# Designing a minibinder against an HTH gntR-type domain-containing protein

The target is an HTH gntR-type domain-containing protein.

Target sequence: MALTDTPSQSLVERIVDRLRKRIVNGELPGGSALRQDHVAKEFGASHVPVREAFQRLQAIGLVTILQRRGVRVTALDRAAIKETAEMRSVLEPLALRHAAPHLHAEHFDAIESAHAACDAADSLASWDAANHAFHHALVRHCAMPRLLATLDVLQLTSSRFVLAVGRARGWQSRSNHDHQLIIDALKGHDVERAAQLLSRHIGTMERVGFPVS

Starting binder sequence: SDEEILERARRRAEALLENRGDDYWRRFFAALDAVEREVEARGQSPESDRLYEEAVDILVEALEEIIRDIAAAQ

Backbone model:
């Protein structure tokens, strides 16, 4: 999923979106300083919208605002990744169970298109974006906005990690048979099996990214 | 049978270790896909879930060895 600026976006939203992309893709590595005056200059903005953008980024766990007016990109550690996967393994299946009764042909078209984009991906970044779109398409109709907001934050952390691992280890295209198993279970009206397979998929991908340590 | 699935996983892990070419991620996920299909054919149960985890452990151990070797060579 590509992030886009629209004419209706506020300046704060544009700053948040741009910085979020740079943090997630590693252009702004964990622990690095974010200076309010440098960001303001980059966006042609006063310090007020920049400070508000930093507060929003902190609320989603991407930056840490220090008492002495320093802002740093939050470090990504192994415990946070494991916790994130554990939370996703419970919360995404919950959302899927609530979404599944509302999935119709057009919704399956979106799910299958995202899966196909994962199979067709020629980079880790494009695979991660397609994978995020796949997970989002599974659950978006659950009518649980607090849960969806929480899942969005958790998926940002997962993307940060997947992209960091790919930079360290390299990327090669792969089959996404685990996605197809989930889709087949949903088409067969076996929501509990789909939920189990989704949980298993999330847990397996965490293990592959963090082989025993 | 469960033992046949685990033995195939071990053979797949051995094959990964014997051919450590640049496509090892692709071969690893092909092996994982095969395990997923074999376990799915056994039907859903706590035993099949345990079997999946055990087979994946075998494959991941091979992947870890490959990654360690690549890191040591750099």
């Amino acid at each position: 999923m590509a992030l886009t600026d629209t004419p209706s976006q506020s300046l704060v939203e544009r700053i948040v979106d741009r910085l979020r992309k740079r943090i997630v893709n590693g252009e702004l590595p964990g622990g690095s300083a974010l200076r309010q005056d440098h960001v303001a200059k980059e966006f042609g903005a006063s310090h007020v919208p920049v400070r508000e953008a930093f507060q929003r980024l902190q609320a989603i766990g991407l930056v840490t605002i220090l008492q002495r007016r320093g802002v740093r990109v939050t470090a990504l550690d192994r415990a946070a990744i494991k916790e994130t996967a554990e939370m996703r393994s419970v919360l995404e299946p919950l959302a899927l169970r609530h979404a599944a009764p509302h999935l119709h042909a057009e919704h399956f078209d979106a799910i299958e298109s995202a899966h196909a984009a994962c199979d067709a991906a020629d980079s880790l970044a494009s695979w991660d974006a397609a994978n995020h779109a796949f997970h989002h398409a599974l659950v978006r109709h659950c009518a649980m906005p607090r849960l969806l907001a929480t899942l969005d934050v958790l998926q940002l952390t997962s993307s940060r990690f997947v992209l960091a691992v790919g930079r360290a280890r390299g990327w090669q295209s792969r089959s996404n048979h685990d996605h197809q198993l989930i889709i087949d279970a949903l088409k067969g009206h076996d929501v509990e099996r789909a939920a189990q397979l989704l949980s298993r998929h999330i847990g397996t991908m965490e293990r592959v990214g963090f082989p025993v340590s | 049978s469960d033992e046949e699935i685990l033995e195939r996983a071990r053979r797949r892990a051995e094959a990964l270790l014997e051919n450590r070419g640049d496509d090892y991620w692709r071969r690893f996920f092909a092996a994982l896909d095969a395990v997923e299909r074999e376990v799915e054919a056994r039907g859903q149960s706590p035993e099949s879930d345990r079997l999946y985890e055990e087979a994946v452990d075998i494959l991941v151990e091979a992947l870890e060895e490959i990654i360690r070797d690549i890191a040591a060579a750099q």

All structures and binding effects described here are computed predictions, not measurements.

## The central face of the binder's helices

With F to Y at position 29 and D to T at position 33, predicted binding is on par with that of the starting design. In binder helix 2, Y29 still rests against target R174 but loses the phenylalanine's contacts with M205 and V208. T33 trades a hydrogen bond to target S175 for packing against H177. Gains may offset losses, and the starting sequence remains the working design.

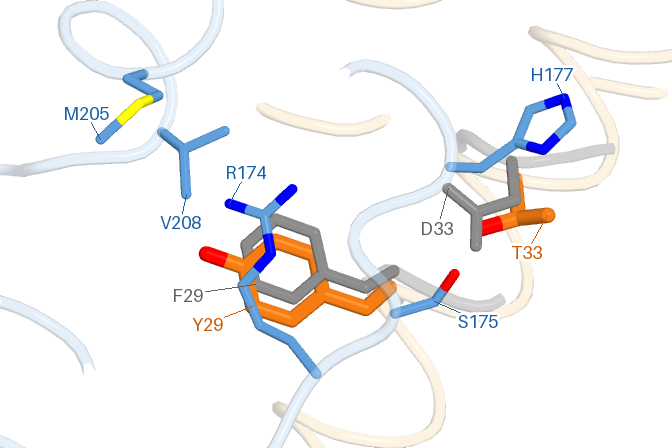
F to Y at position 29 and D to T at position 33, with old side chains gray, new ones orange, and target R174, S175, H177, M205 and V208 blue. Dashes in these pictures mark polar contacts in a single prediction; the discussion ignores those that don't recur across predictions.

The mutant carrying E to R at position 36 and Y to W at position 52 is predicted to fall far short of the working design. Before the change, E36 hydrogen-bonds to the backbone of target D178, while Y52, in helix 3, lies against target R200 and hydrogen-bonds to T204. The mutant cannot be placed reliably on the target, so contacts cannot show which mutation is responsible.

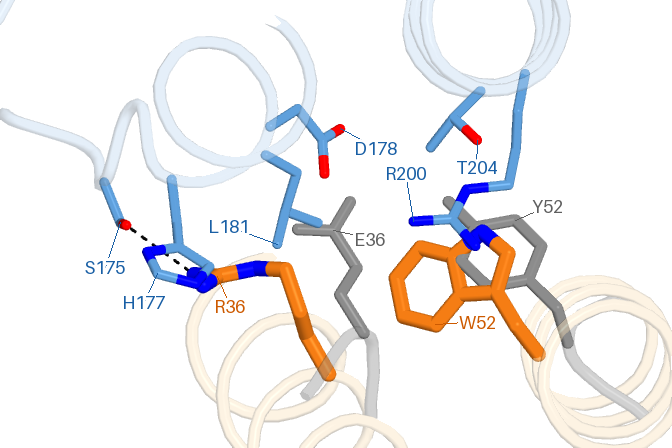
E to R at position 36 and Y to W at position 52, with target D178, R200 and T204.

After W to Y at position 25 and E to S at position 36, both in helix 2, modelled binding improves. Where W25 touches target Q172 and V208, Y25 packs against V165 and R169 and hydrogen-bonds to the latter. S36 makes little contact but removes a negative charge beside target D178. Either the new hydrogen bond or reduced repulsion could help, and both mutations enter the working design.

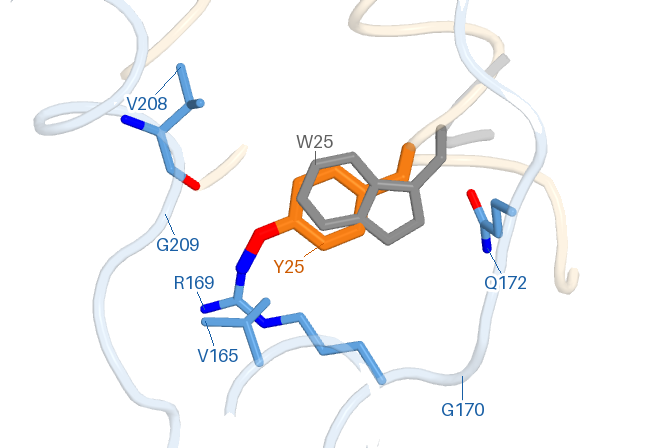
W to Y at position 25, with target V165, R169, Q172 and V208.

After L to T at position 32 and D to Q at position 57, the binder is expected to hold the target more loosely than the working design does. In helix 2, T32 gives up leucine's packing against target T204. In helix 3, neutral Q57 cannot keep the salt bridge to target R207. Either loss could account for the decline.

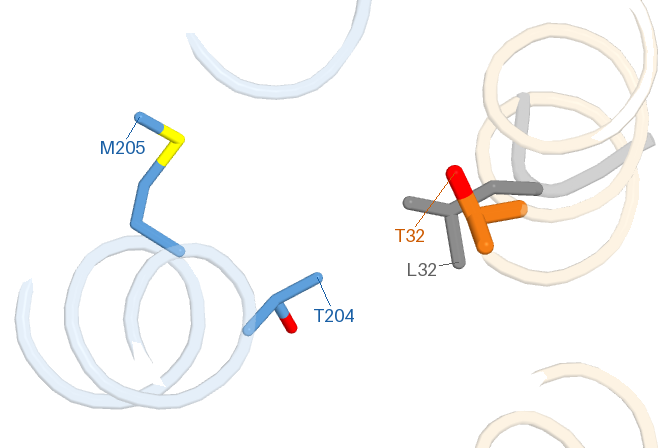
L to T at position 32, with target T204 and M205.

## Helix 3 and the loop before helix 2

With V to I at position 60, computed binding is better than that of the working design. Valine only grazes target R207 and V208, whereas isoleucine, larger by one carbon, packs against R207 and P211. The added reach probably fills a gap beside helix 3. This mutation is carried forward.

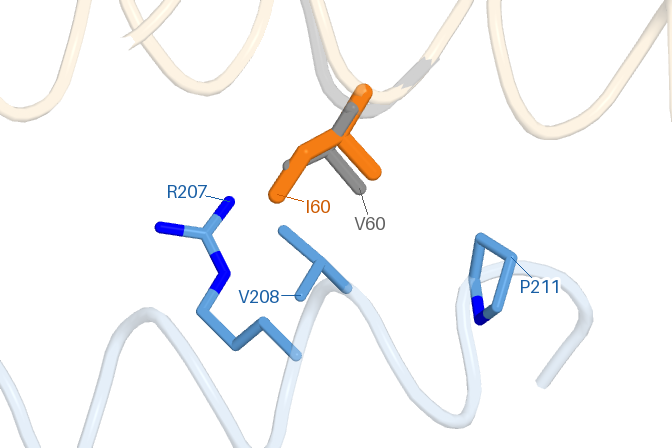
V to I at position 60, with target R207, V208 and P211.

The mutant carrying D to P at position 22 and A to D at position 30 outperforms the working design in predicted binding. Direct contacts do not readily explain this: P22 loses a backbone hydrogen bond to target Q172, and D30, in helix 2, only brushes target R174. Binder R26 does gain packing against target S173. Proline may stiffen the loop, and aspartate may complement the nearby arginine's charge. Both join the working design.

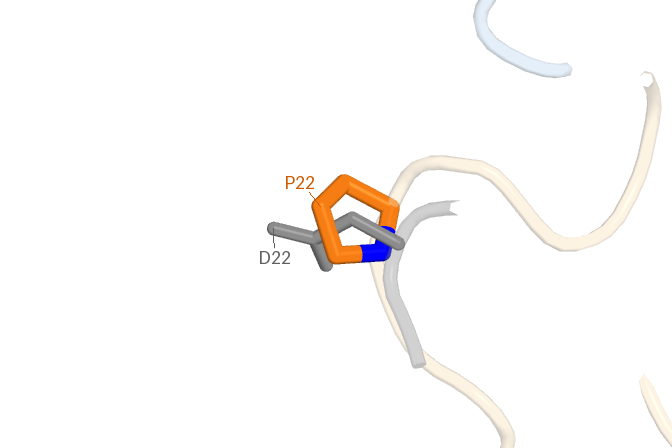
D to P at position 22, with no target residue near enough to be drawn.

After Y to L at position 52, modelled binding deteriorates sharply. Leucine still lies against target R200 but has no hydroxyl to hydrogen-bond with T204. Elsewhere, binder D49 loses its salt bridge to target R193. Since this mutation stands alone, it suggests that nonpolar bulk is insufficient here and that tyrosine's ring, hydroxyl or both matter.

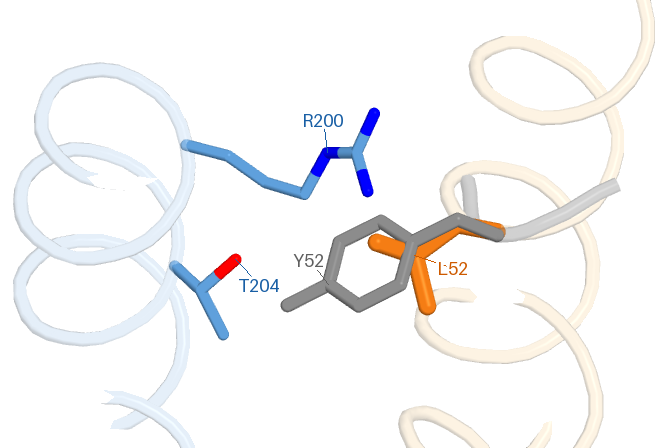
Y to L at position 52, with target R200 and T204.

After L to F at position 63 and E to M at position 64, the binder's predicted grip is looser than that of the working design. L63 has little contact with the target, while E64 packs against target P211 and V212. Both replacements settle on target V208, and binder Y25 loses its packing there and on R169. The new side chains may compete for a patch that is already well covered.

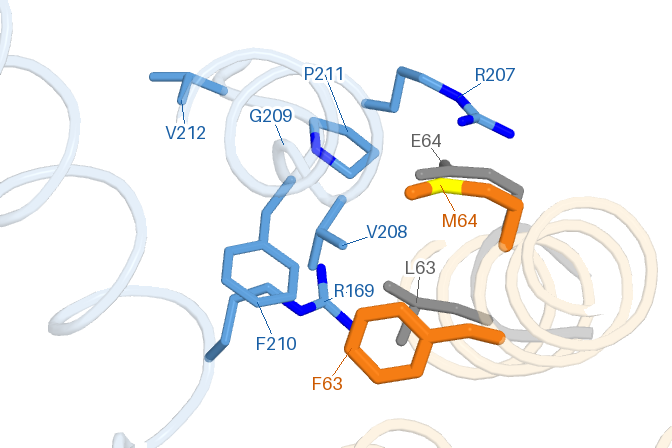
L to F at position 63 and E to M at position 64, with target R169, V208, P211 and V212.

With P to L at position 22 and E to D at position 64, computed binding is worse than that of the working design. Like proline, L22 scarcely meets the target, although it may leave the loop more flexible. D64 preserves the charge and the contact with target P211 but no longer reaches V212. Side-chain length may therefore matter at position 64, though its effect is not isolated.

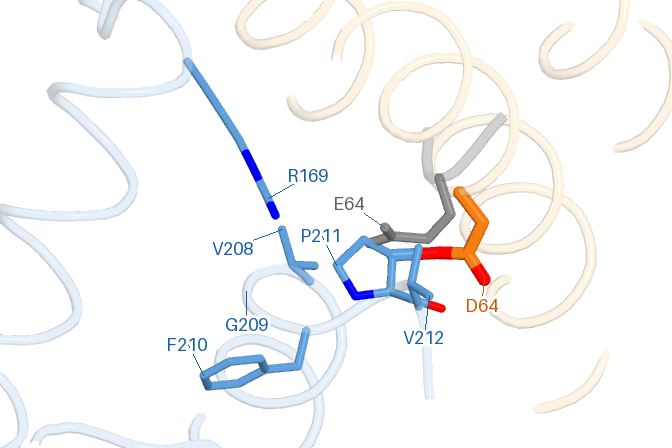
E to D at position 64, with target V208, P211 and V212.

## Helix 2 and the loop that follows it

The mutant carrying E to N at position 40 and Q to K at position 44 is predicted to underperform the working design by a wide margin. N40 forms new hydrogen bonds with target R193 and R200 but gives up the salt bridge to R193 and packing against L181. In the loop, K44 loses glutamine's hydrogen bond to target Q196. Both mutations make the binder more positive beside target arginines, which is probably unfavorable.

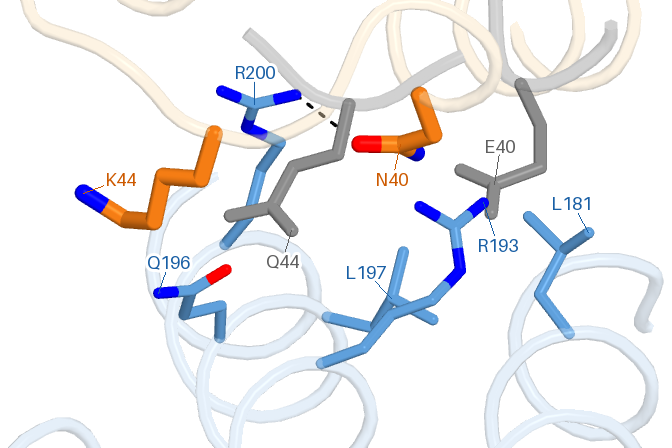
E to N at position 40 and Q to K at position 44, with target L181, R193, Q196, L197 and R200.

After Y to L at position 25, predicted binding deteriorates. In the working design, Y25 now spans target R169 and V208, whereas leucine retains only R169. Its binder neighbor R26 also loses a hydrogen bond to target Q172. The aromatic ring appears better shaped to bridge this surface.

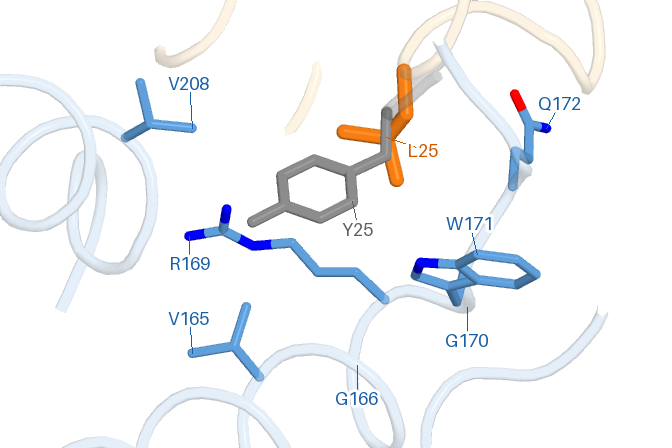
Y to L at position 25, with target R169, Q172 and V208.

After S to Q at position 36 and Q to G at position 44, the binder is expected to hold on less tightly than the working design. S36 by now hydrogen-bonds to target D178, and the longer glutamine exchanges that bond for packing against H177 and L181. Lacking a side chain, G44 loses the hydrogen bond to target Q196 and most contact with R193. The new packing apparently does not repay these losses.

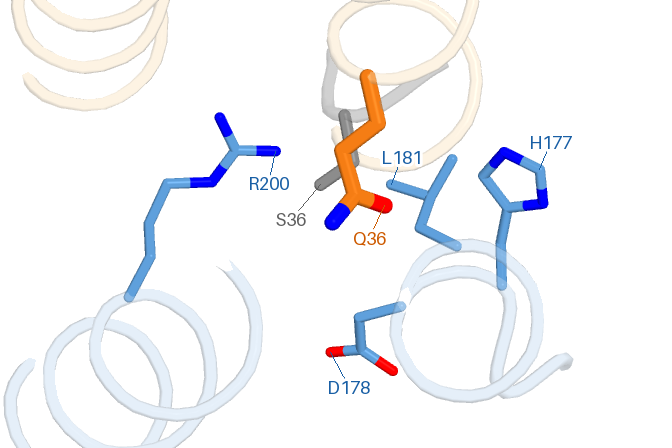
S to Q at position 36, with target H177, D178, L181 and R200.

With F to I at position 29 and Y to I at position 52, modelled binding is far worse than that of the working design. These mutations remove one ring lying against target R174, M205 and V208 and another engaging R200 and T204. No dependable bound arrangement emerges, so the new contacts are unknown. The earlier leucine mutant at position 52 suggests that losing this tyrosine could be enough.

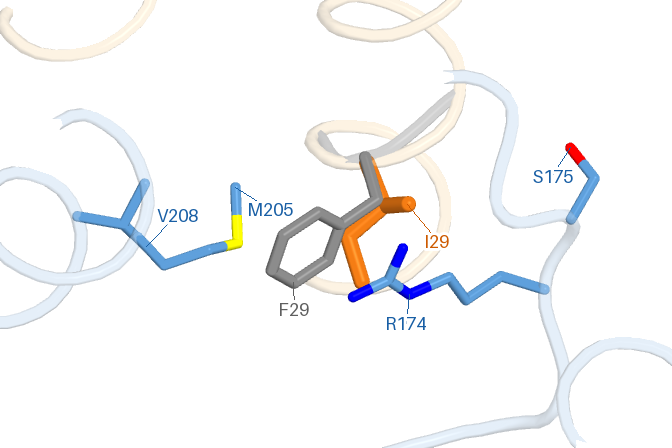
F to I at position 29, laid onto the working design's pose, with target R174, S175, M205 and V208.

The mutant carrying Q to D at position 44 and D to G at position 57 trails the working design in computed binding. D44 still touches target R193, but loses the hydrogen bond to Q196 and brings a negative charge near target D190. G57 abandons the salt bridge to target R207 and may also destabilize helix 3. These possible costs cannot be separated.

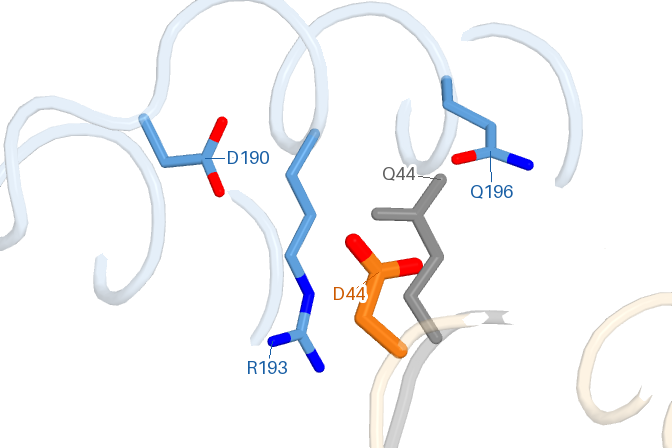
Q to D at position 44, with target D190, R193 and Q196.

After Y to R at position 25 and Q to S at position 44, predicted binding weakens greatly. R25 loses tyrosine's contact with target V208 and sits against R169, where the like charges probably repel. S44 gains a hydrogen bond to target R193 but loses the one to Q196, so it may share in the decline.

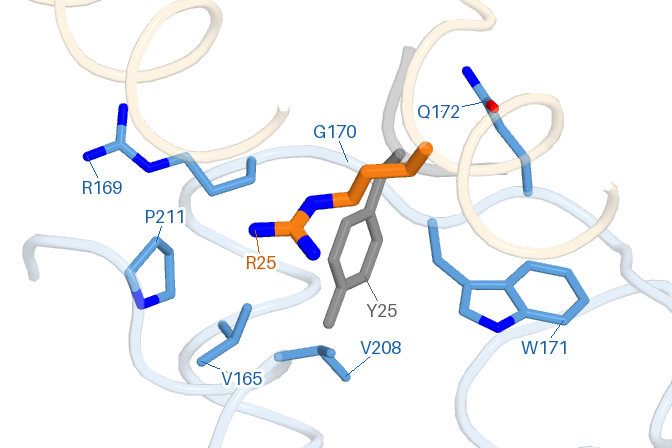
Y to R at position 25, with target V165, R169 and V208.

## The whole interface

The best design carries D to P at position 22, W to Y at position 25, A to D at position 30, E to S at position 36 and V to I at position 60. It is predicted to bind far better than the starting design, and its interface is modelled with confidence.

Final binder sequence: SDEEILERARRRAEALLENRGPDYYRRFFDALDAVSREVEARGQSPESDRLYEEAVDILIEALEEIIRDIAAAQ

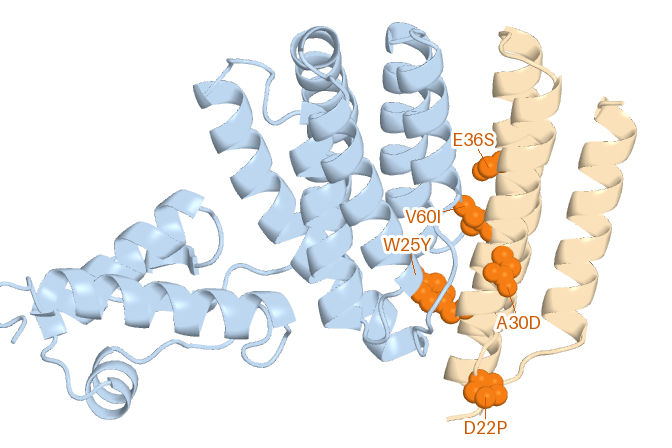
The final complex, with the target pale blue, the binder pale orange and side chains that differ from the start as orange spheres.

The predictions most clearly favor three binder residues supported by single mutations: Y52 against target R200 and T204, Y25 across target R169 and V208, and I60 beside target R207. Binder F28 and F29 add nonpolar cover over target V208, although tyrosine is tolerated at position 29 alongside T33.

Paired mutations give more tentative support to acidic binder residues at positions 40 and 57, facing target R193 and R207. They also point to a small, neutral side chain at 36, glutamine at 44, glutamate at 64, and P22 together with D30. The predictions argue against replacing either key tyrosine with an aliphatic residue, giving up the salt bridges, crowding target V208, or placing like charges beside target R169, D178, D190 and R193.